The starting design is a 64-residue helical minibinder that lays its third helix against a universal stress protein from Neisseria, with support from its first helix.

Target: MNEYKNILVGIDGSPQAEAALNKATAIAQRNGARLTIVHIVEEIKSYRAAAFDDGTQIKFQDQAQELVNGCAKRCVESGCTDVICIVEKGNPKALLAVDIPAREKVDLIVTGATGLNAFERLMIGSCASYIIEHAKADVLVVRN

Starting design: MSEEAEEIINSFRELMEEYGDEDEVSSIILRKIYKKFGIYDEDDKKVLSQVYNVVLNEVIKENQ

Modelled complex:
């Protein structure tokens, strides 16, 4: 029985996001599910953001698109047949936990845990914590 | 682009040459830049993290 029909994975190019992508890919294959690969370009208002405004903003968007396209290519090569890419500007927490899952009818959110330090080895990062707390879909946090 | 922004980008490149362009060293490079340029505002730090990734990707492509 297929349990999940649309699986979202949030990616940012980090090793933890790559592990999350690999796990999400495997789950999508087992369920015959759509894999929705999402990268959020965080909107930041700051004086230093203005200092980098011309070609740098174009580079942010281009690199985000290249990142998700590369992820999608690897997933298709692994055997996924239904892969969707989303690059969206905004607040990563709200978009990943609520807005995109509701819009795309996501029933599983796969995300990486963020970094740990000596005193907080088992801490879940702020984005993952927000998703766990606010998402209506099932959530899988990938540690390694 | 401002002179400070150009100096920051050049500093990222110099530190990537010194410490490498692996993901594991990104926090070290960013902290050094924060200290060098007096960057303590969290939103400014986020911007520089985005710029770091742009520069990193360029360096990786140049080395291939």
């Amino acid at each position: 029985m297929n349990e999940y029909k649309n699986i979202l994975v949030g990616i940012d190019g980090s090793p933890q996001a790559e592990a999350a992508l690999n796990k999400a890919t495997a789950i999508a294959q087992r369920n015959g599910a759509r894999l929705t690969i999402v990268h959020i370009v965080e909107e930041i208002k700051s004086y230093r953001a203005a200092a980098f405004d011309d070609g740098t903003q174009i580079k942010f968007q281009d690199q985000a698109q290249e990142l998700v396209n590369g992820c999608a290519k690897r997933c298709v090569e692994s055997g996924c047949t239904d892969v969707i890419c989303i690059v969206e500007k905004g607040n990563p927490k709200a978009l990943l936990a609520v807005d995109i899952p509701a819009r795309e009818k996501v029933d599983l959110i796969v995300t990486g845990a963020t970094g740990l330090n000596a005193f907080e080895r088992l801490m879940i990062g702020s984005c993952a914590s927000y998703i766990i707390e606010h998402a209506k879909a099932d959530v899988l946090v990938v540690r390694n | 682009m401002s002179e400070e922004a150009e100096e920051i980008i050049n500093s990222f490149r110099e530190l990537m040459e010194e410490y490498g362009d692996e993901d594991e060293v990104s926090s070290i490079i960013l902290r050094k830049i924060y200290k060098k340029f007096g960057i303590y505002d969290e939103d400014d730090k986020k911007v520089l993290s985005q710029v770091y990734n742009v520069v990193l990707n360029e360096v990786i492509k140049e080395n291939q």

Residues belong to the binder unless marked as the target's. Ala5, Ile8, Ile9, Val47 and Val51 gather around target Phe52, while Gln50, Val51 and Val54 cover target Phe60. Salt bridges to target Glu42, Arg48, Lys59 and Glu66 border this nonpolar patch. All structures and binding changes here are computed, not measured.

## Variant 1

In helix 3, Val47 touches target Ile44, Ala49 and Phe52. What does Val47→Tyr do?

It gives a large predicted gain and becomes the working design. Tyrosine touches target Ser46, Ala49, Phe52 and Phe60, probably spanning the two target rings as valine cannot.

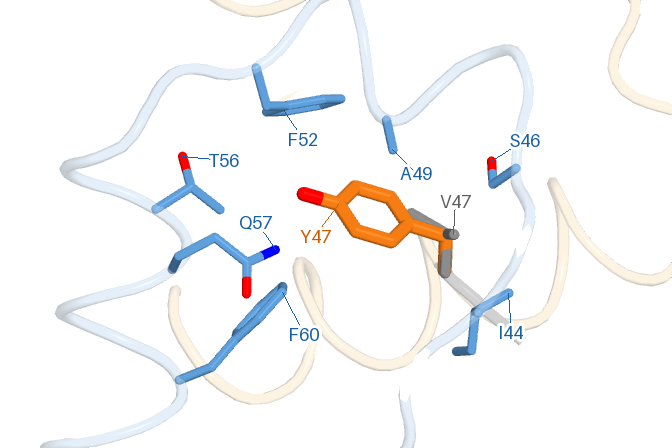
Val47→Tyr near target Phe52 and Phe60, with the old side chain gray, the new one orange and target residues blue. In every panel, a dashed line is a polar contact in that particular model; the text follows the consensus of the predictions, so the two can differ.

## Variant 2

Ala5 rests on target Ala51 and Phe52; Glu17 and Ser26 lack steady contacts. How does Ala5→Gly + Glu17→Lys + Ser26→Lys fare?

It is a far poorer predicted binder, with no reliable placement. Glycine may loosen helix 1, though the charge changes could also matter.

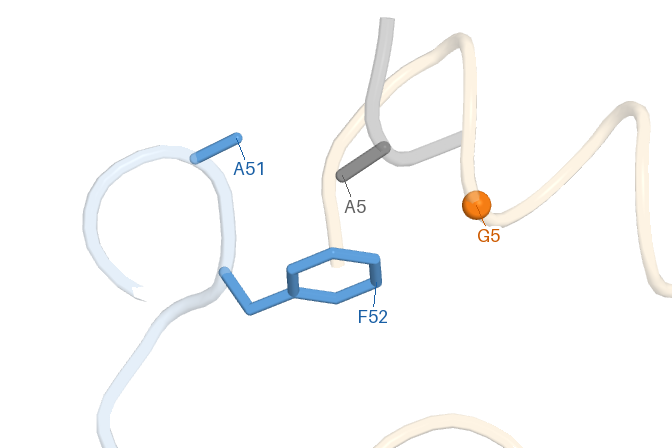
Ala5→Gly, overlaid on the earlier pose, by target Ala51 and Phe52.

## Variant 3

Tyr47 spans target Phe52 and Phe60. What follows from Tyr47→Ile?

A large predicted loss follows, and the binding arrangement becomes uncertain. Like valine, branched isoleucine probably lacks the ring's reach.

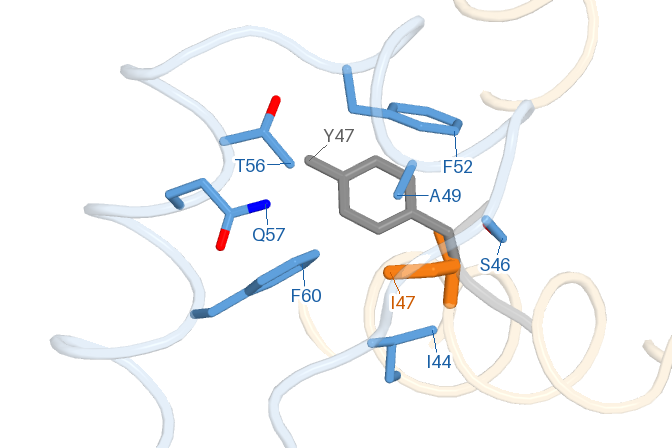
Tyr47→Ile among target Ala49, Phe52 and Phe60.

## Variant 4

The backbone of loop residue Gly38 hydrogen-bonds to target Arg48, and Val54 meets target Lys59 and Phe60. What about Gly38→Ala + Val54→Leu?

The predicted loss is large. The binder repositions, with Leu54 on target Leu122 and Ala38 lacking a steady partner. Leucine may not fit the original site, or alanine may strain the loop.

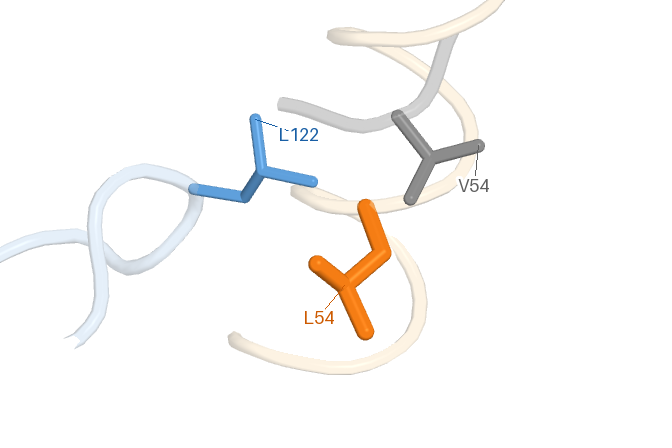
Val54→Leu by target Leu122, with the old binder overlaid on the new pose.

## Variant 5

Leu48 leans on target Phe52, and Asn53 grazes target Gln63. How does Leu48→Gln + Asn53→Ser compare?

This is a much poorer predicted binder, without a dependable pose. A polar amide beside target Phe52 is a plausible cause, though neither swap is tested alone.

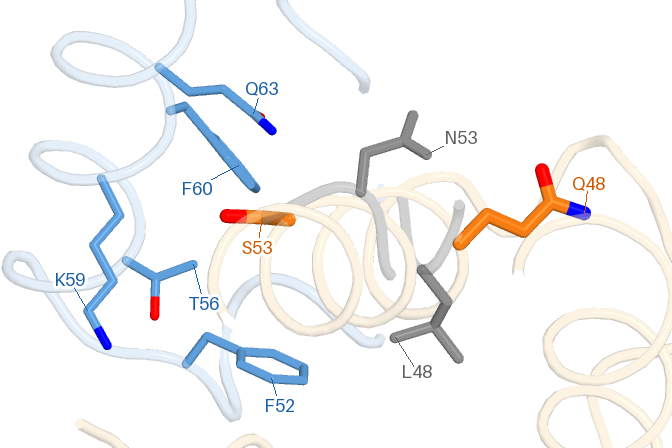
Leu48→Gln + Asn53→Ser, overlaid on the earlier pose, near target Phe52 and Gln63.

## Variant 6

Val51 contacts target Phe52 and Phe60, while Asn53 skims target Gln63. Does Val51→Met + Asn53→His help?

No, it brings a large predicted loss. Met51 adds target Thr56 and His53 reaches target Leu116, but Met1 leaves target Asp53. The longer side chain at 51 may crowd the interface.

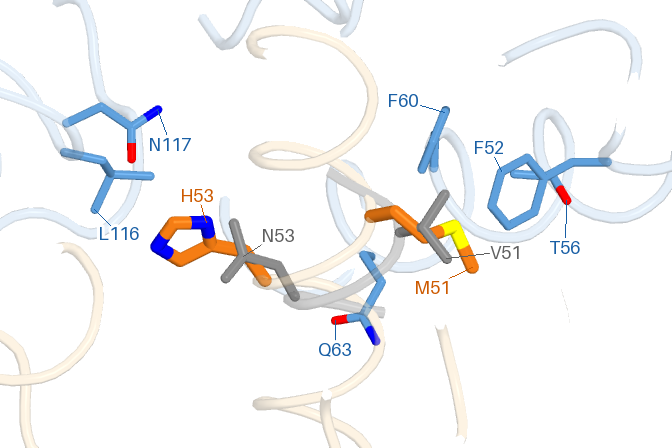
Val51→Met + Asn53→His near target Phe52, Thr56, Phe60 and Leu116.

## Variant 7

Tyr47 lies against target Phe52 and Phe60, and Val54 against target Lys59 and Phe60. What comes of Tyr47→Phe + Val54→Asn?

Predicted binding falls sharply. Phe47 keeps tyrosine's partners, while Asn54 trades target Lys59 for target Gln63. Either the missing hydroxyl or the polarity at 54 could be responsible.

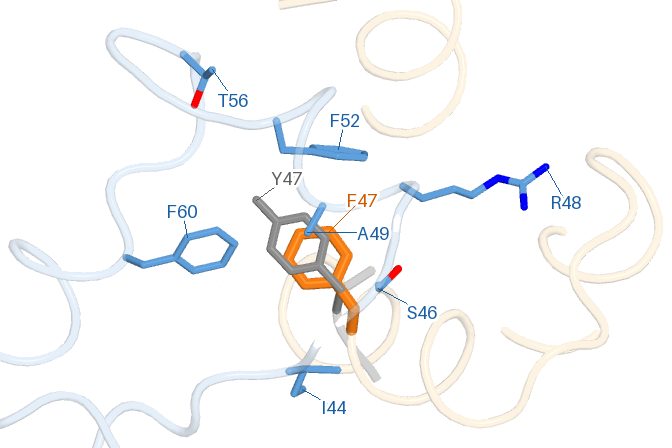
Tyr47→Phe among target Ser46, Phe52 and Phe60.

## Variant 8

Asp44 hydrogen-bonds to target Ser46 and the backbone of target Tyr47 and Arg48. How does Asp44→Gln do?

It is a far poorer predicted binder. Glutamine touches target Tyr47 and Arg48 but bonds only to the former. A short carboxylate seems better suited to this cluster of hydrogen-bond donors.

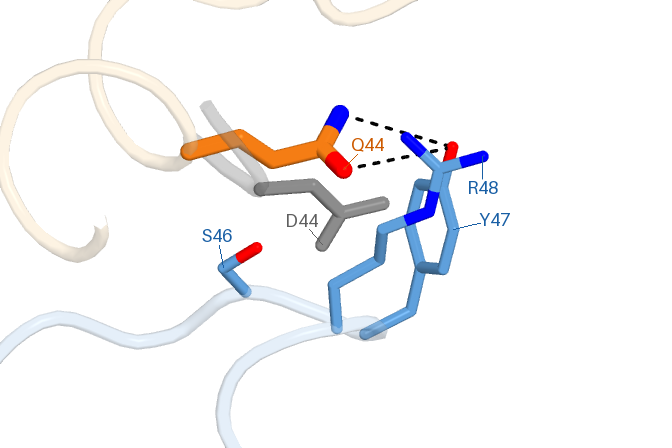
Asp44→Gln beside target Ser46, Tyr47 and Arg48.

## Variant 9

Lys46 pairs with target Glu42 and touches target Ile44; Glu17 and Asp21 have no steady partners. What does Glu17→Ala + Asp21→Thr + Lys46→Arg bring?

It brings a predicted gain, and all three swaps join the working design. Arginine keeps both contacts, and Glu4 now packs against target Arg48. Arginine's broad charged tip may pair better, but the other swaps could contribute.

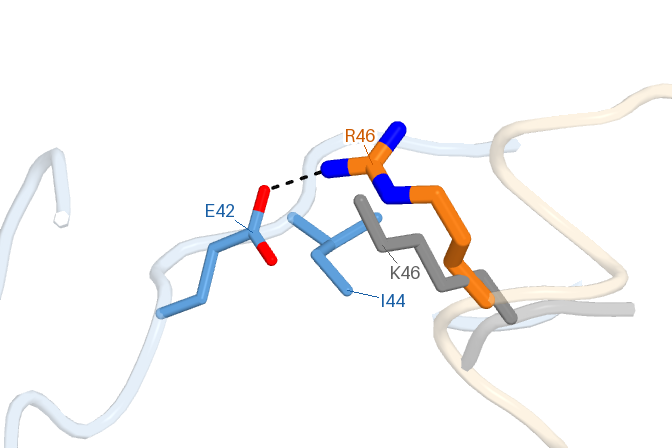
Lys46→Arg beside target Glu42 and Ile44.

## Variant 10

Met1 touches target Phe52 and Asp53, Asp44 bonds to target residues 46 to 48, and Glu58 pairs with target Lys59. What about Met1→Phe + Asp44→Ser + Glu58→Asp?

The result is a large predicted loss. Positions 1 and 58 keep their partners, but serine loses the bonds to the target backbone, making it the likeliest cause.

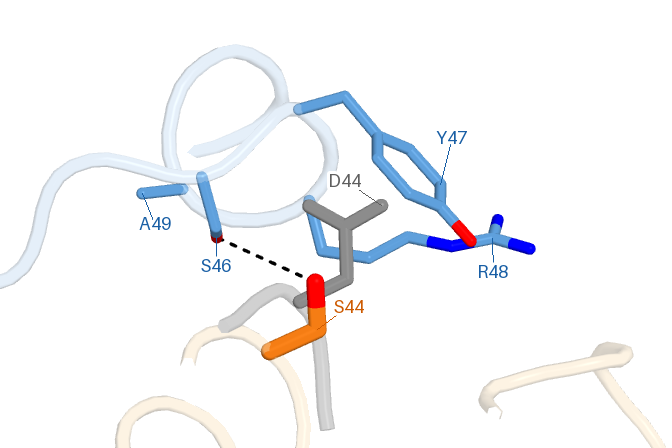
Asp44→Ser near target Ser46, Tyr47 and Arg48.

## Variant 11

Glu4 forms a salt bridge with target Arg48; Gln50 touches target Phe60 and bonds to the backbone of target Glu42. How does Glu4→Leu + Gln50→Tyr fare?

Predicted binding drops steeply, and no trustworthy pose emerges. Leucine cannot form the salt bridge, and tyrosine may be too bulky here.

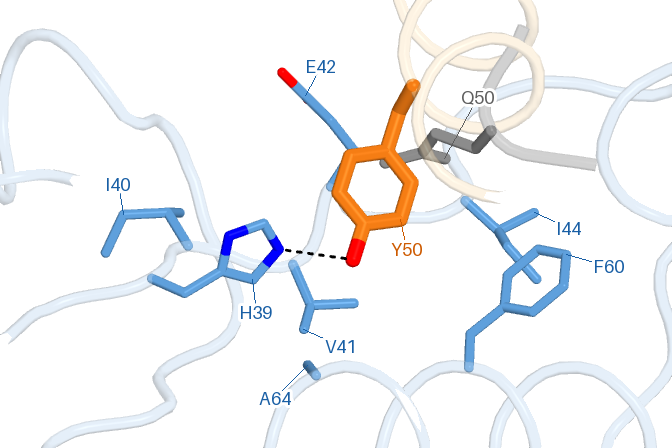
Gln50→Tyr near target Val41, Glu42 and Phe60.

## Variant 12

Gln50 meets target Glu42 and Phe60, while Asn53 brushes target Gln63 and Leu116. What does Gln50→Arg + Asn53→Gln do?

It makes a poorer predicted binder. Arg50 keeps its partners and adds target Ile44. Target Gln63 gains a hydrogen bond with Gln53 but loses one with Asn57. These contacts do not clearly explain the loss.

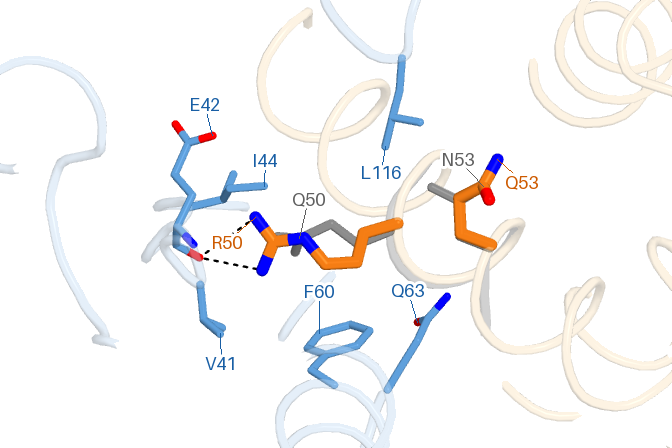
Gln50→Arg + Asn53→Gln near target Glu42, Phe60 and Gln63.

## Variant 13

Loop residue Asp41 grazes target Ser46, and Tyr47 contacts target Ile44, Ala49, Phe52 and Phe60. What happens with Asp41→His + Tyr47→Gly?

The predicted loss is large, and the binder has no convincing placement. Removing the ring probably hollows out the interface, consistent with the isoleucine result.

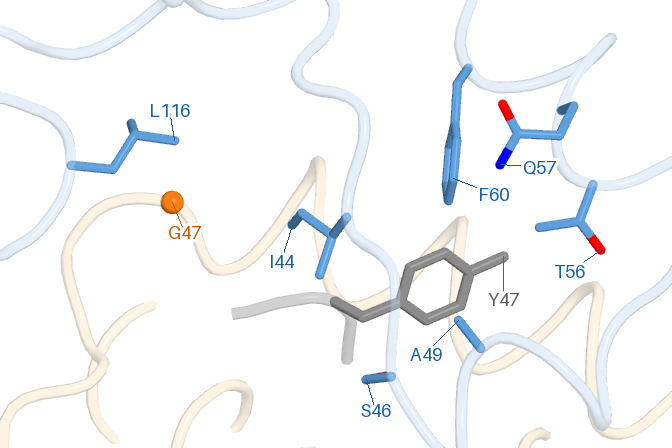
Tyr47→Gly, overlaid on the earlier pose, near target Ile44, Ala49 and Phe60.

## Variant 14

Arg46 pairs with target Glu42 and rests on target Ile44. How does Arg46→Ile compare?

It is a much poorer predicted binder. Isoleucine retains target Ile44 but loses the salt bridge, suggesting that positive charge matters here.

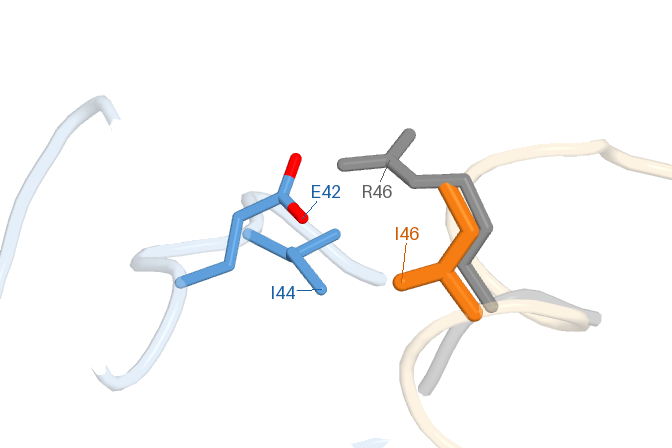
Arg46→Ile beside target Glu42 and Ile44.

## Variant 15

Gln50 touches target Phe60 and bonds to the backbone of target Glu42. What does Gln50→Lys do?

Predicted binding is about unchanged, so glutamine stays. Lysine preserves both interactions and adds target Ile44, apparently to little benefit.

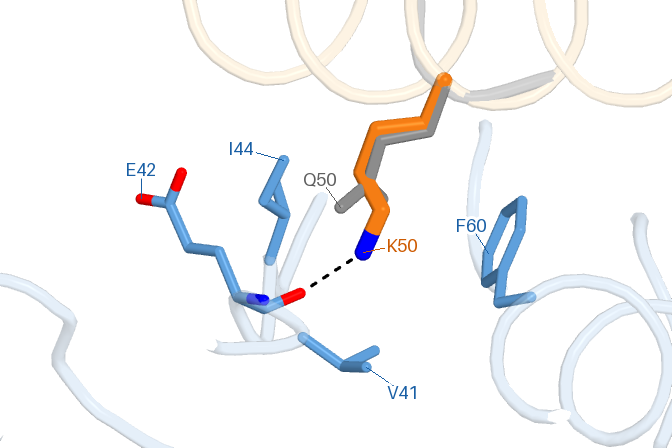
Gln50→Lys near target Glu42, Ile44 and Phe60.

## Variant 16

Met16 in helix 1 lacks steady target contact, while Gln50 meets target Glu42 and Phe60. What comes of Met16→Ile + Gln50→Met?

This better predicted binder becomes the working design. Met50 gives up the hydrogen bond but stays on target Phe60. A flexible nonpolar chain may suit that ring, although Ile16 could help indirectly.

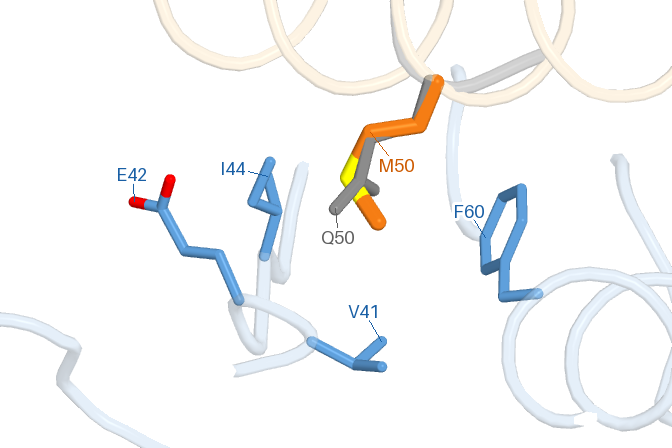
Gln50→Met near target Glu42 and Phe60.

## Variant 17

Met1 lies on target Phe52 and Asp53; Asp44 bonds to target residues 46 to 48 and pairs with target Arg48. How does Met1→Ile + Asp44→Trp fare?

It suffers a large predicted loss. Ile1 hardly reaches the target, while Trp44 rests on target Arg48, Ala49 and Phe52. That packing probably cannot replace aspartate's polar network.

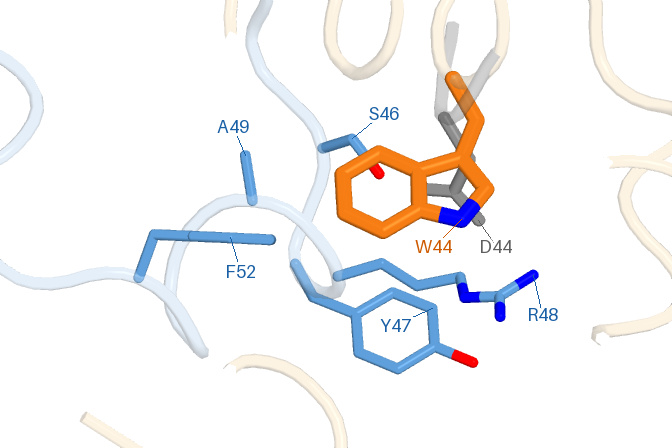
Asp44→Trp near target Arg48, Ala49 and Phe52.

## Variant 18

In helix 1, Ile9 touches target Phe52. What is the effect of Ile9→Glu?

Predicted binding holds about level, and the swap is not kept. Glutamate still touches that ring, perhaps through its carbon stem with the charge facing water.

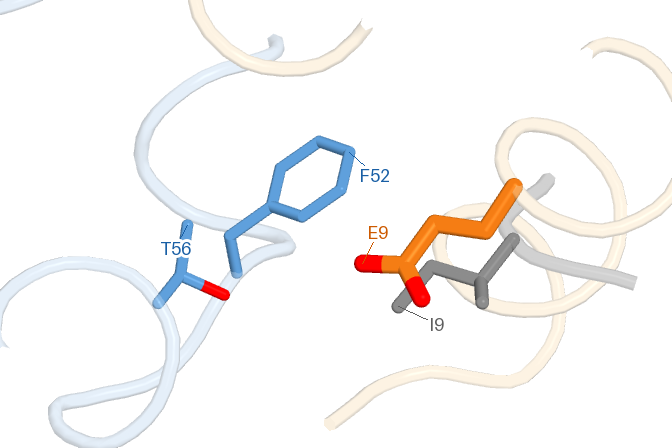
Ile9→Glu near target Phe52 and Thr56.

## Variant 19

Gly38 now only brushes target Arg48. What does Gly38→Asp bring?

There is no clear predicted change, so glycine stays. Aspartate also just grazes that arginine, apparently forming no useful salt bridge.

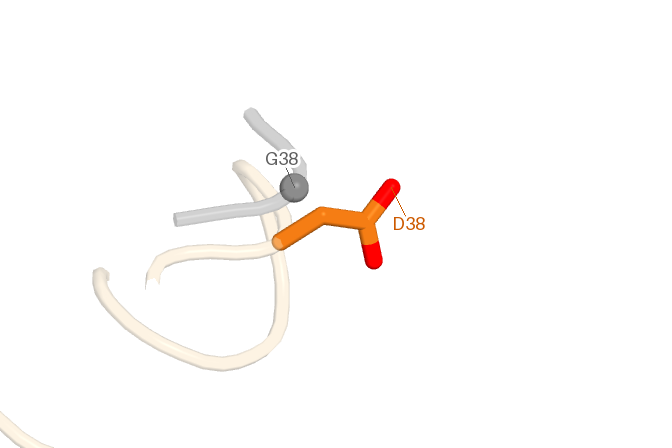
Gly38→Asp, with no target residue close enough to draw.

## What this target wants

The best design is variant 16, a far better predicted binder than the start. It carries Met16→Ile + Glu17→Ala + Asp21→Thr + Lys46→Arg + Val47→Tyr + Gln50→Met.

Final design: MSEEAEEIINSFRELIAEYGTEDEVSSIILRKIYKKFGIYDEDDKRYLSMVYNVVLNEVIKENQ

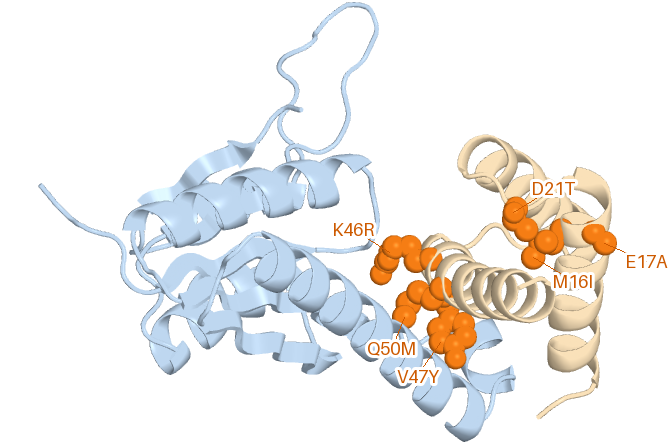
The final complex, with the target pale blue, the binder pale orange and side chains changed from the start as orange spheres.

The predictions favor covering target Phe52 and Phe60 with tyrosine at 47, the only swap shown to help by itself, flanked by nonpolar Ala5, Leu48, Val51 and Val54. Position 50 accepts flexible glutamine, lysine or methionine, the last doing best when accompanied by Ile16. At the rim, they favor aspartate at 44 for target residues 46 to 48, and a positive side chain at 46 for target Glu42. Positions 9 and 38 tolerate an acidic residue without benefit.

The clearest things to avoid are losing the ring at 47, the aspartate at 44 or the charge at 46. Less certainly, because those swaps come in combinations, the predictions also disfavor glycine at 5, polar residues at 48 or 54, larger ones at 51 or 54, and tyrosine or arginine at 50.